Engineer: Our target is a DUF4031 domain-containing protein from Gemmatimonadota: MIVMDRENLLAHGWSHVVSTTDDVAELDAFRERVGAPRAALQLANPRWPHLDLKGAPRDRALASSGIIVVERTRDLIRYVRSARAARR

The starting binder is an antibody Fv: VH: QITLKESGPTLVKPTQTLTLTCTVSGFSLTSYNVHWIRQPPGKALEWLGVITLNSDTAYNAAFMSRLTITKDNSKNQVVLTMNNMDPVDTATYYCARSEFYYDPFDYWGQGTLVTVSS VL: DIQMTQSPSSLSASVGDRVTITCKASQDIGDFLAWYQQKPGKAPKLLIYDASNRFTGVPDRFSGSGYGTDFTFTISSLQPEDIATYFCQQYNSWRTTFGQGTKLEIK

Here is the predicted structure of the unmutated complex.
Amino acid sequence: MIVMDRENLLAHGWSHVVSTTDDVAELDAFRERVGAPRAALQLANPRWPHLDLKGAPRDRALASSGIIVVERTRDLIRYVRSARAARR
Amino acid sequence: QITLKESGPTLVKPTQTLTLTCTVSGFSLTSYNVHWIRQPPGKALEWLGVITLNSDTAYNAAFMSRLTITKDNSKNQVVLTMNNMDPVDTATYYCARSEFYYDPFDYWGQGTLVTVSS
Amino acid sequence: DIQMTQSPSSLSASVGDRVTITCKASQDIGDFLAWYQQKPGKAPKLLIYDASNRFTGVPDRFSGSGYGTDFTFTISSLQPEDIATYFCQQYNSWRTTFGQGTKLEIK
């Protein structure tokens, strides 16, 4: 499942995208679907594989069906932590 | 090995500007956030501010008018600038990292004591 | 700002004792809470994150629990090397705040 935040309070115009199952292949497929550059894929922190999106790719992501959009980054983190806990 | 190390002057006169540098190793500043925290002698830790992986900043409102945090990702350096130092600003200053937003500080520098006196 | 209140401010216990420290948040912070150990003249070390998860390399005798406003940190069997100040941190907001600390001594 793909989840993204609408508002990044520290960086207006940016959104994060995370897979609720920590599935890097799912995340990268979504990156390609919304037309984001490869640099948007952030894998250096193995606990938080994610996309950083802005501009047209961000707008396409927000308009995508079959994803979960939460309002703020804190809500995104809470959602992902809940999904991780449920899988244990 | 993940390390952070604070460097800069240990003695500053009142009204002077403090500049501290946090040099990091074992991780990229484009993937982690770095915070500045201080601890006055015998008192609680006080969060000063953060610079995020995307170079956005947030500051503690009590210090906001005189704090600036910047970084150079290629040099692995995060810089704290704090204007108009006063003796009450005497503290051990730490840099610490967080993995993502709304996370704890998993690795800390050793800290540097800054004394502000005439 | 979210205020973090620790109890007790200091504590004296014997080796082998069970030690309990509490933190109370001034508002609901969910599980966005960490516990740190700080030895004299040293940097803090992360012990517990997300209220109950042990950080890498932290001995099993350290544990945490709680959700919302009331949090507990426990050392199940106190060891001599556990002499330190312990404090909590909330990170439910980007303006993170810390408890005032609990100084733990061996009697």

How does it sit?

Analyst: All structures and binding effects here are computed, not measured. Numbering is sequential along each chain; binder residues carry HC or LC, and unprefixed residues are the target's.

In CDR-H3, HC Glu99 pairs with Arg47, and HC Asp103 with Arg81. Between them, HC Phe100, HC Tyr101 and HC Tyr102 cover His16, Trp48, His50 and the helical residues Thr73, Arg74 and Ile77. LC Phe32 lies against the same helix, while CDR-H1 reaches Asn45 and CDR-H2 reaches Leu10 and Ala11. Each candidate is compared with the template, the best design so far.

Engineer: If we make HC Glu99Asp, do we lose affinity?

Analyst: Yes, predicted affinity falls. Glutamate rests against Arg47, forms a salt bridge with it and has a backbone hydrogen bond to Asn45. The shorter aspartate may not reach as well, but its pose is too uncertain to tell.

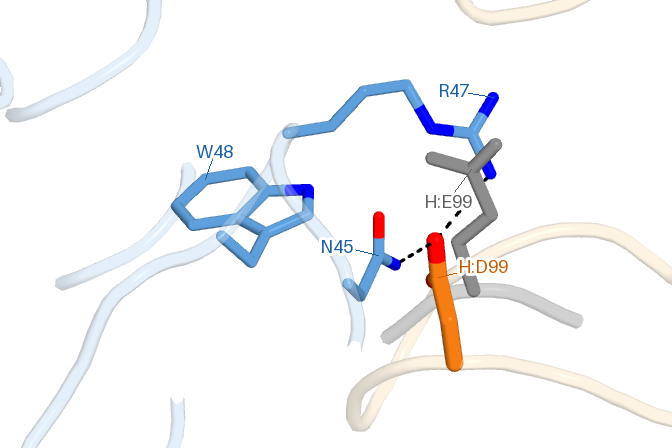
HC Glu99Asp, with the old side chain gray, the new one orange, and target Asn45, Arg47 and Trp48 blue. In every panel, a dashed line is a polar contact in that particular model; only those that persist from model to model count as bonds in the text.

Engineer: Tell me plainly whether HC Leu53Tyr helps or harms binding.

Analyst: It helps, in the prediction. This CDR-H2 leucine only grazes His50 and Asp52. Tyrosine hydrogen-bonds to both and packs against Asp52, so its reach and hydroxyl seem to suit this polar patch. This candidate becomes the template.

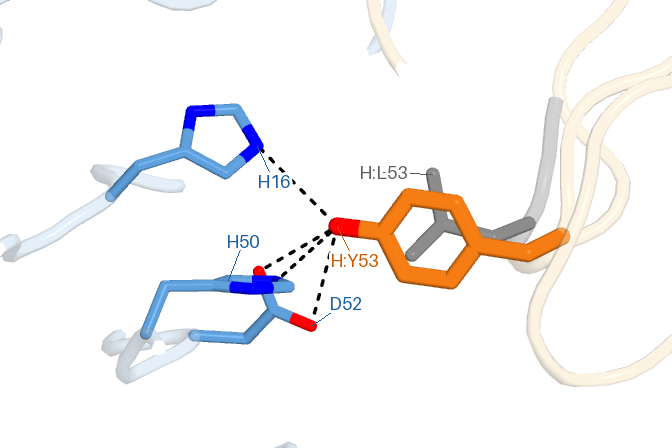
HC Leu53Tyr beside target His16, His50 and Asp52.

Engineer: Would ordering HC Tyr53Arg give me a better binder than I have now?

Analyst: No, a worse one is predicted. Arginine keeps a hydrogen bond to His50 and forms a salt bridge with Asp52, but tyrosine's packing is gone. Complementary charge apparently cannot replace the ring's fit.

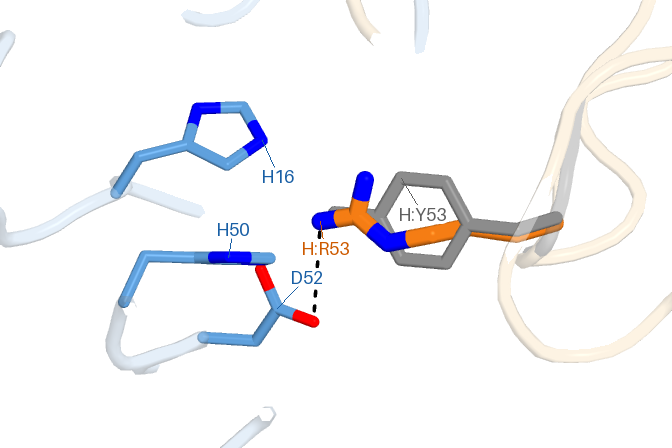
HC Tyr53Arg beside target His16, His50 and Asp52.

Engineer: In the computational model, does LC Phe32Leu tighten or loosen the complex?

Analyst: It greatly loosens the modelled complex. This CDR-L1 ring lies across Arg74, Ile77, Arg78 and Arg81, whereas leucine just brushes Arg81. Neighbouring contacts with Arg81 rearrange, and HC Tyr102 loses Ile77. The helix probably needs a broad, flat partner.

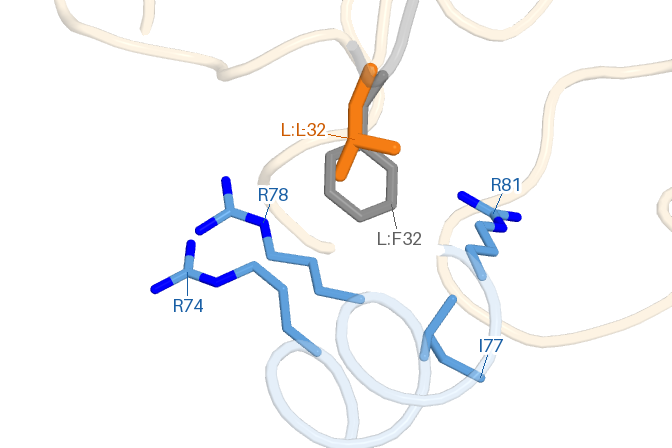
LC Phe32Leu with target Arg74, Ile77, Arg78 and Arg81.

Engineer: Do we lose affinity with HC Phe100Met?

Analyst: Yes, computed affinity drops. In the template, phenylalanine touches His16, Trp48, His50 and Ile77; methionine keeps only Trp48. Although HC Asp103 gains a salt bridge to Arg81, a flexible chain seems to fill this largely aromatic site less well.

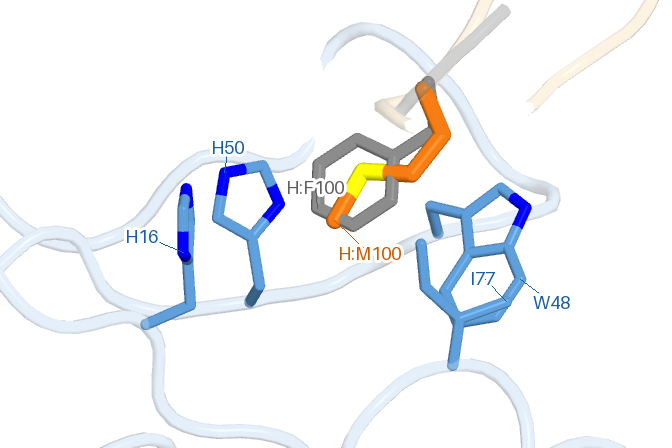
HC Phe100Met among target His16, Trp48, His50 and Ile77.

Engineer: Plainly, does HC Tyr53Asn help or harm?

Analyst: It harms predicted binding. Asparagine still hydrogen-bonds to Asp52 but gives up the packing there and the bond to His50. It is probably too short to span both.

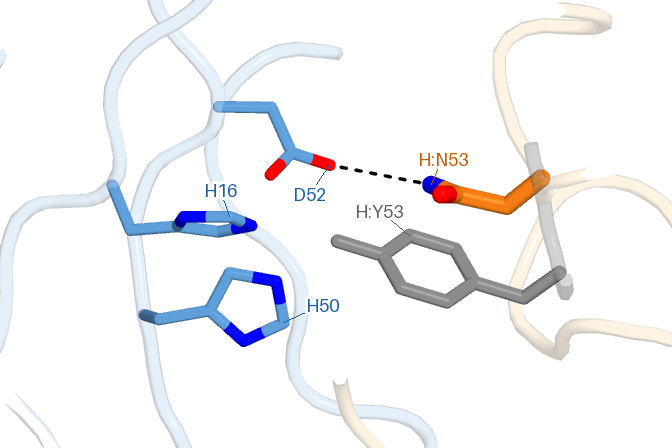
HC Tyr53Asn near target His16, His50 and Asp52.

Engineer: Would ordering HC Tyr102Asp + LC Trp94Phe give me a better binder?

Analyst: No, expect a worse one. Aspartate trades tyrosine's packing against Thr73, Arg74 and Ile77 for a salt bridge to Arg74. In CDR-L3, phenylalanine touches Leu10 as tryptophan does. The pose shifts, gaining contacts with Trp48 and Thr73 but losing others with Asn45, His50 and His16. Neither mutation can be blamed alone.

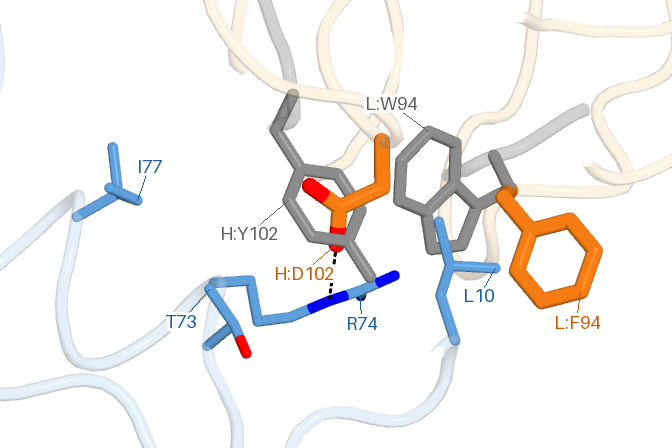
HC Tyr102Asp + LC Trp94Phe with target Leu10, Thr73, Arg74 and Ile77.

Engineer: Does LC Phe32Glu tighten or loosen the modelled complex?

Analyst: The model has it much looser, with no reliable placement to read contacts from. An acid looks attractive beside three arginines, but they and Ile77 offer the ring a packing surface, which glutamate probably cannot cover.

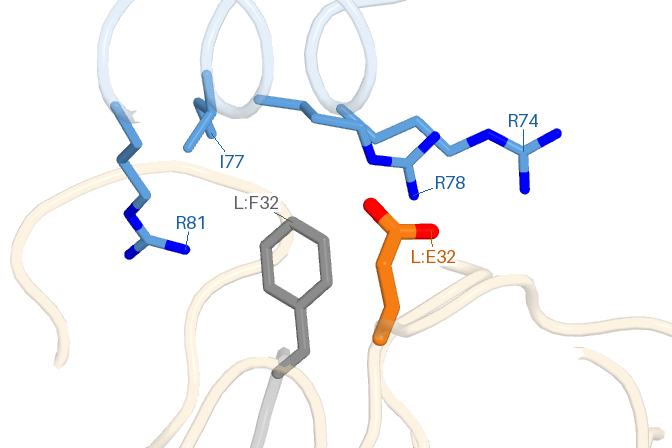
LC Phe32Glu with target Arg74, Ile77, Arg78 and Arg81.

Engineer: If we make HC Tyr102Val + LC Phe32Arg, do we lose affinity?

Analyst: Yes, predicted affinity falls sharply. Both rings covering Arg74 and Ile77 are removed, and a positive charge is introduced near the target's arginines. Lost packing and repulsion are plausible causes, but the pose is uncertain and the two effects cannot be separated.

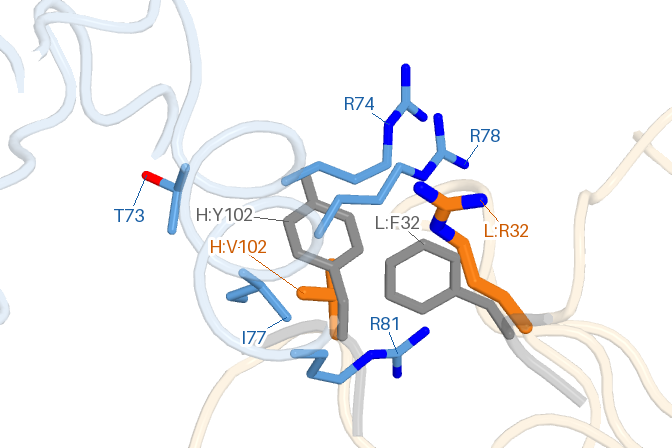
HC Tyr102Val + LC Phe32Arg laid onto the earlier design's pose, with target Thr73, Arg74, Ile77, Arg78 and Arg81.

Engineer: Tell me whether HC Phe100Glu helps or harms binding.

Analyst: It harms predicted binding severely, and the model settles on no dependable arrangement. Putting a charge where the ring meets Trp48, Ile77 and two histidines would likely sacrifice packing and strip water from the carboxylate.

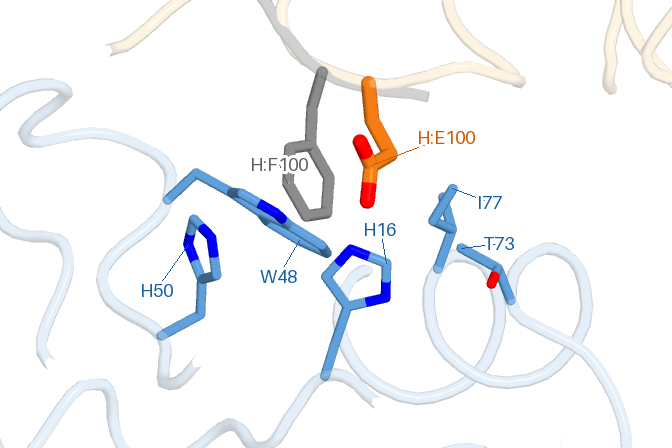
HC Phe100Glu among target His16, Trp48, His50, Thr73 and Ile77.

Engineer: Would HC Phe100Tyr be a better binder to order?

Analyst: No, it is predicted to be worse. Tyrosine keeps Trp48, His50 and Ile77 but loses His16, suggesting the site accommodates the hydroxyl poorly. New contacts from HC Ser31 to Ala44 and LC Ile29 to Arg78 do not compensate.

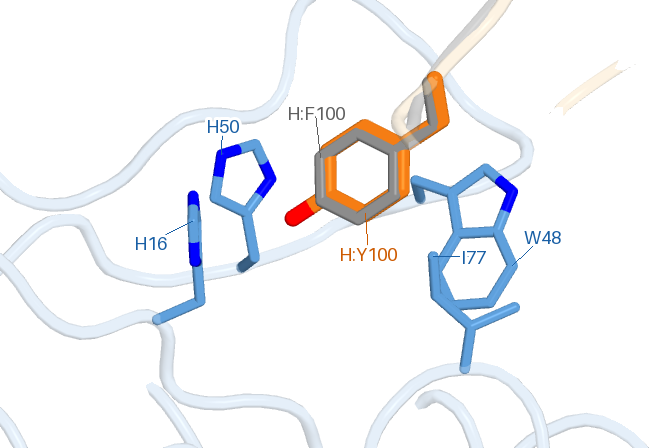
HC Phe100Tyr among target His16, Trp48, His50 and Ile77.

Engineer: In the model, does HC Tyr101Thr tighten or loosen the complex?

Analyst: It loosens the computed complex. Tyrosine touches Leu10, His16 and Thr73 and hydrogen-bonds to His16; threonine retains only Thr73. Elsewhere, HC Ser31 picks up Ala44 and LC Trp94 picks up Leu9. The lost contacts alone need not be the cause.

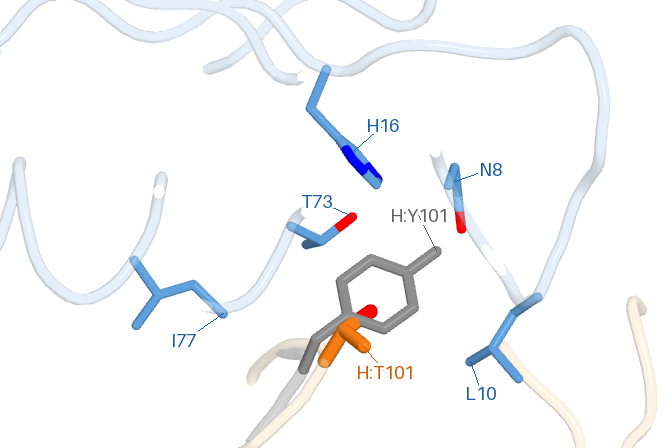
HC Tyr101Thr near target Leu10, His16 and Thr73.

Engineer: If we make HC Asp103Pro, do we lose affinity?

Analyst: Yes, the predicted loss is large. In this template, aspartate pairs with Arg47; proline makes no lasting contact. Other CDR-H3 residues let go of Asn45, Thr73 and Ile77, though HC Glu99 gains a hydrogen bond to Trp48. That spread suggests proline's constrained backbone distorts the loop.

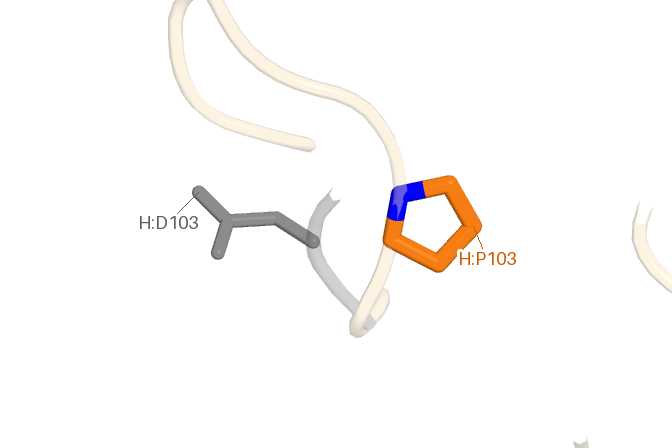
HC Asp103Pro, with the old binder laid onto the new pose and no target residue near enough to draw.

Engineer: Tell me plainly whether HC Tyr101Asp helps or harms.

Analyst: It helps predicted binding, and joins HC Tyr53 in the template. Aspartate gives up Leu10 and His16 and keeps Thr73, while HC Ala58 now touches Leu10. Threonine has the same direct contact and fares worse, so the contacts do not really explain this gain.

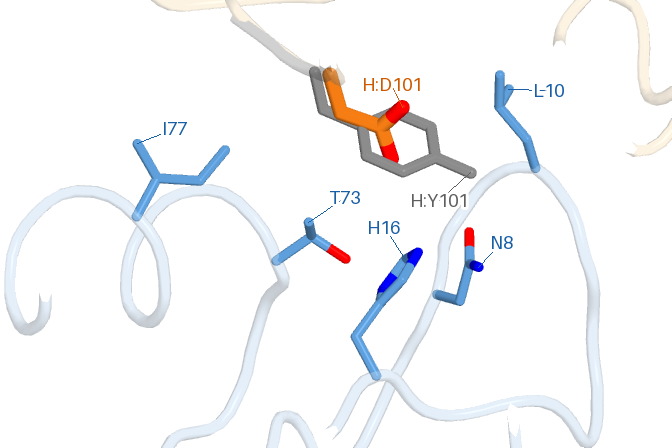
HC Tyr101Asp near target Leu10, His16 and Thr73.

Engineer: Would ordering HC Phe100Leu + LC Phe32Leu improve on what I have?

Analyst: No, a far worse binder is predicted. Each ring contacts four target residues, sharing Ile77, and with the leucines there is no trustworthy pose. LC Phe32Leu is very damaging alone in the earlier template, so the share due to HC Phe100Leu is unknown.

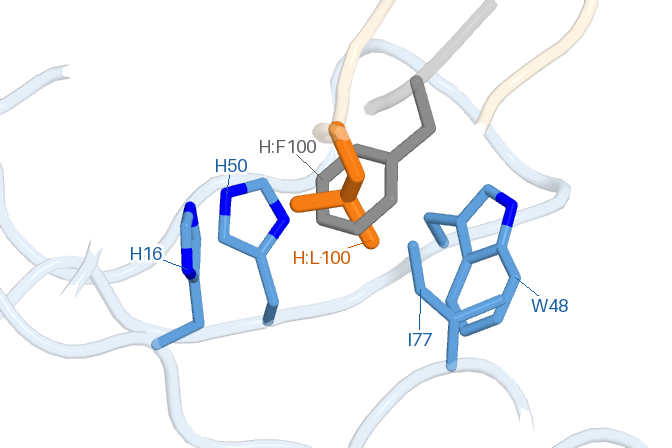
HC Phe100Leu among target His16, Trp48, His50 and Ile77.

Engineer: Does HC Ser31Gly + HC Asp103Gln tighten or loosen the modelled complex?

Analyst: It tightens it greatly in the model, and becomes the template. In CDR-H1, serine only skims Ala44 and Asn45, whereas glycine makes a backbone hydrogen bond to Asn45, and HC Tyr32 adds a hydrogen bond there too. Glutamine drops the Arg47 salt bridge and lightly brushes Trp48 and Ile77, while HC Asp56 loses Ala11. Glycine may let its loop settle closer, and glutamine may ease charge crowding in an acidic CDR-H3, but neither mutation is isolated.

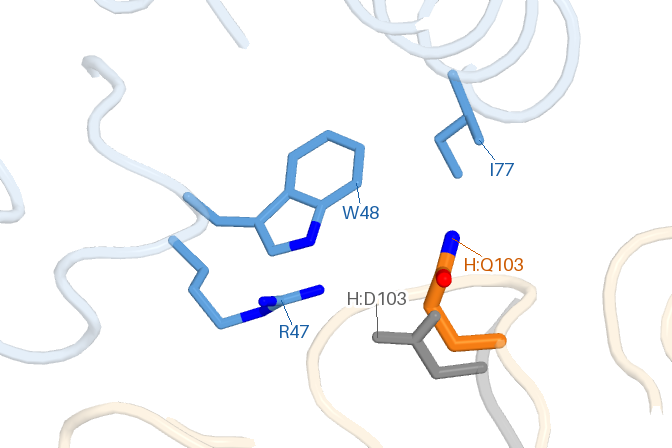
HC Asp103Gln with target Arg47, Trp48 and Ile77.

Engineer: Which candidate ranks highest overall?

Analyst: The one carrying HC Ser31Gly + HC Leu53Tyr + HC Tyr101Asp + HC Asp103Gln. It is predicted to bind far better than the start, with a confidently modelled interface.

Its sequence is: VH: QITLKESGPTLVKPTQTLTLTCTVSGFSLTGYNVHWIRQPPGKALEWLGVITYNSDTAYNAAFMSRLTITKDNSKNQVVLTMNNMDPVDTATYYCARSEFDYQPFDYWGQGTLVTVSS VL: DIQMTQSPSSLSASVGDRVTITCKASQDIGDFLAWYQQKPGKAPKLLIYDASNRFTGVPDRFSGSGYGTDFTFTISSLQPEDIATYFCQQYNSWRTTFGQGTKLEIK

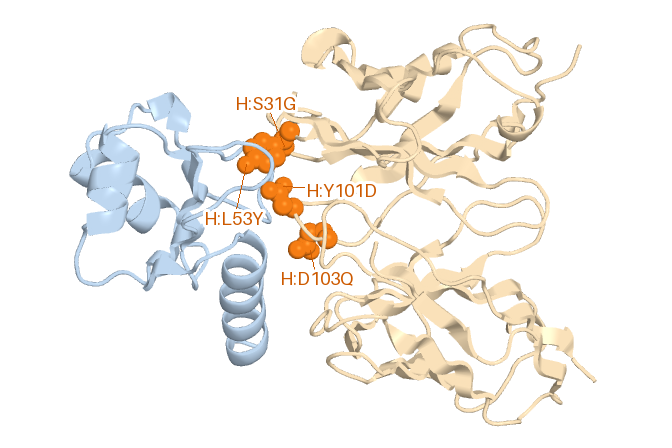
The whole final complex, with the target pale blue, the binder pale orange and side chains that differ from the start as orange spheres.

Engineer: What does this target want from a binder?

Analyst: The predictions favor an aromatic core with polar contacts around it. Phenylalanine is preferred at LC 32, against the arginine-rich helix, and at HC 100, among His16, Trp48, His50 and Ile77. Tyrosine at HC 53 supplies both packing and hydrogen bonds at His50 and Asp52. HC Tyr102 also covers the helix, though its evidence comes only from paired mutations.

Around that core, they favor glutamate at HC 99 for Arg47, aspartate over tyrosine or threonine at HC 101, and glycine at HC 31, beside Asn45, together with glutamine at HC 103. They argue against proline at HC 103, an added hydroxyl at HC 100, and swapping core rings for aliphatic or charged side chains, even where a salt bridge looks available.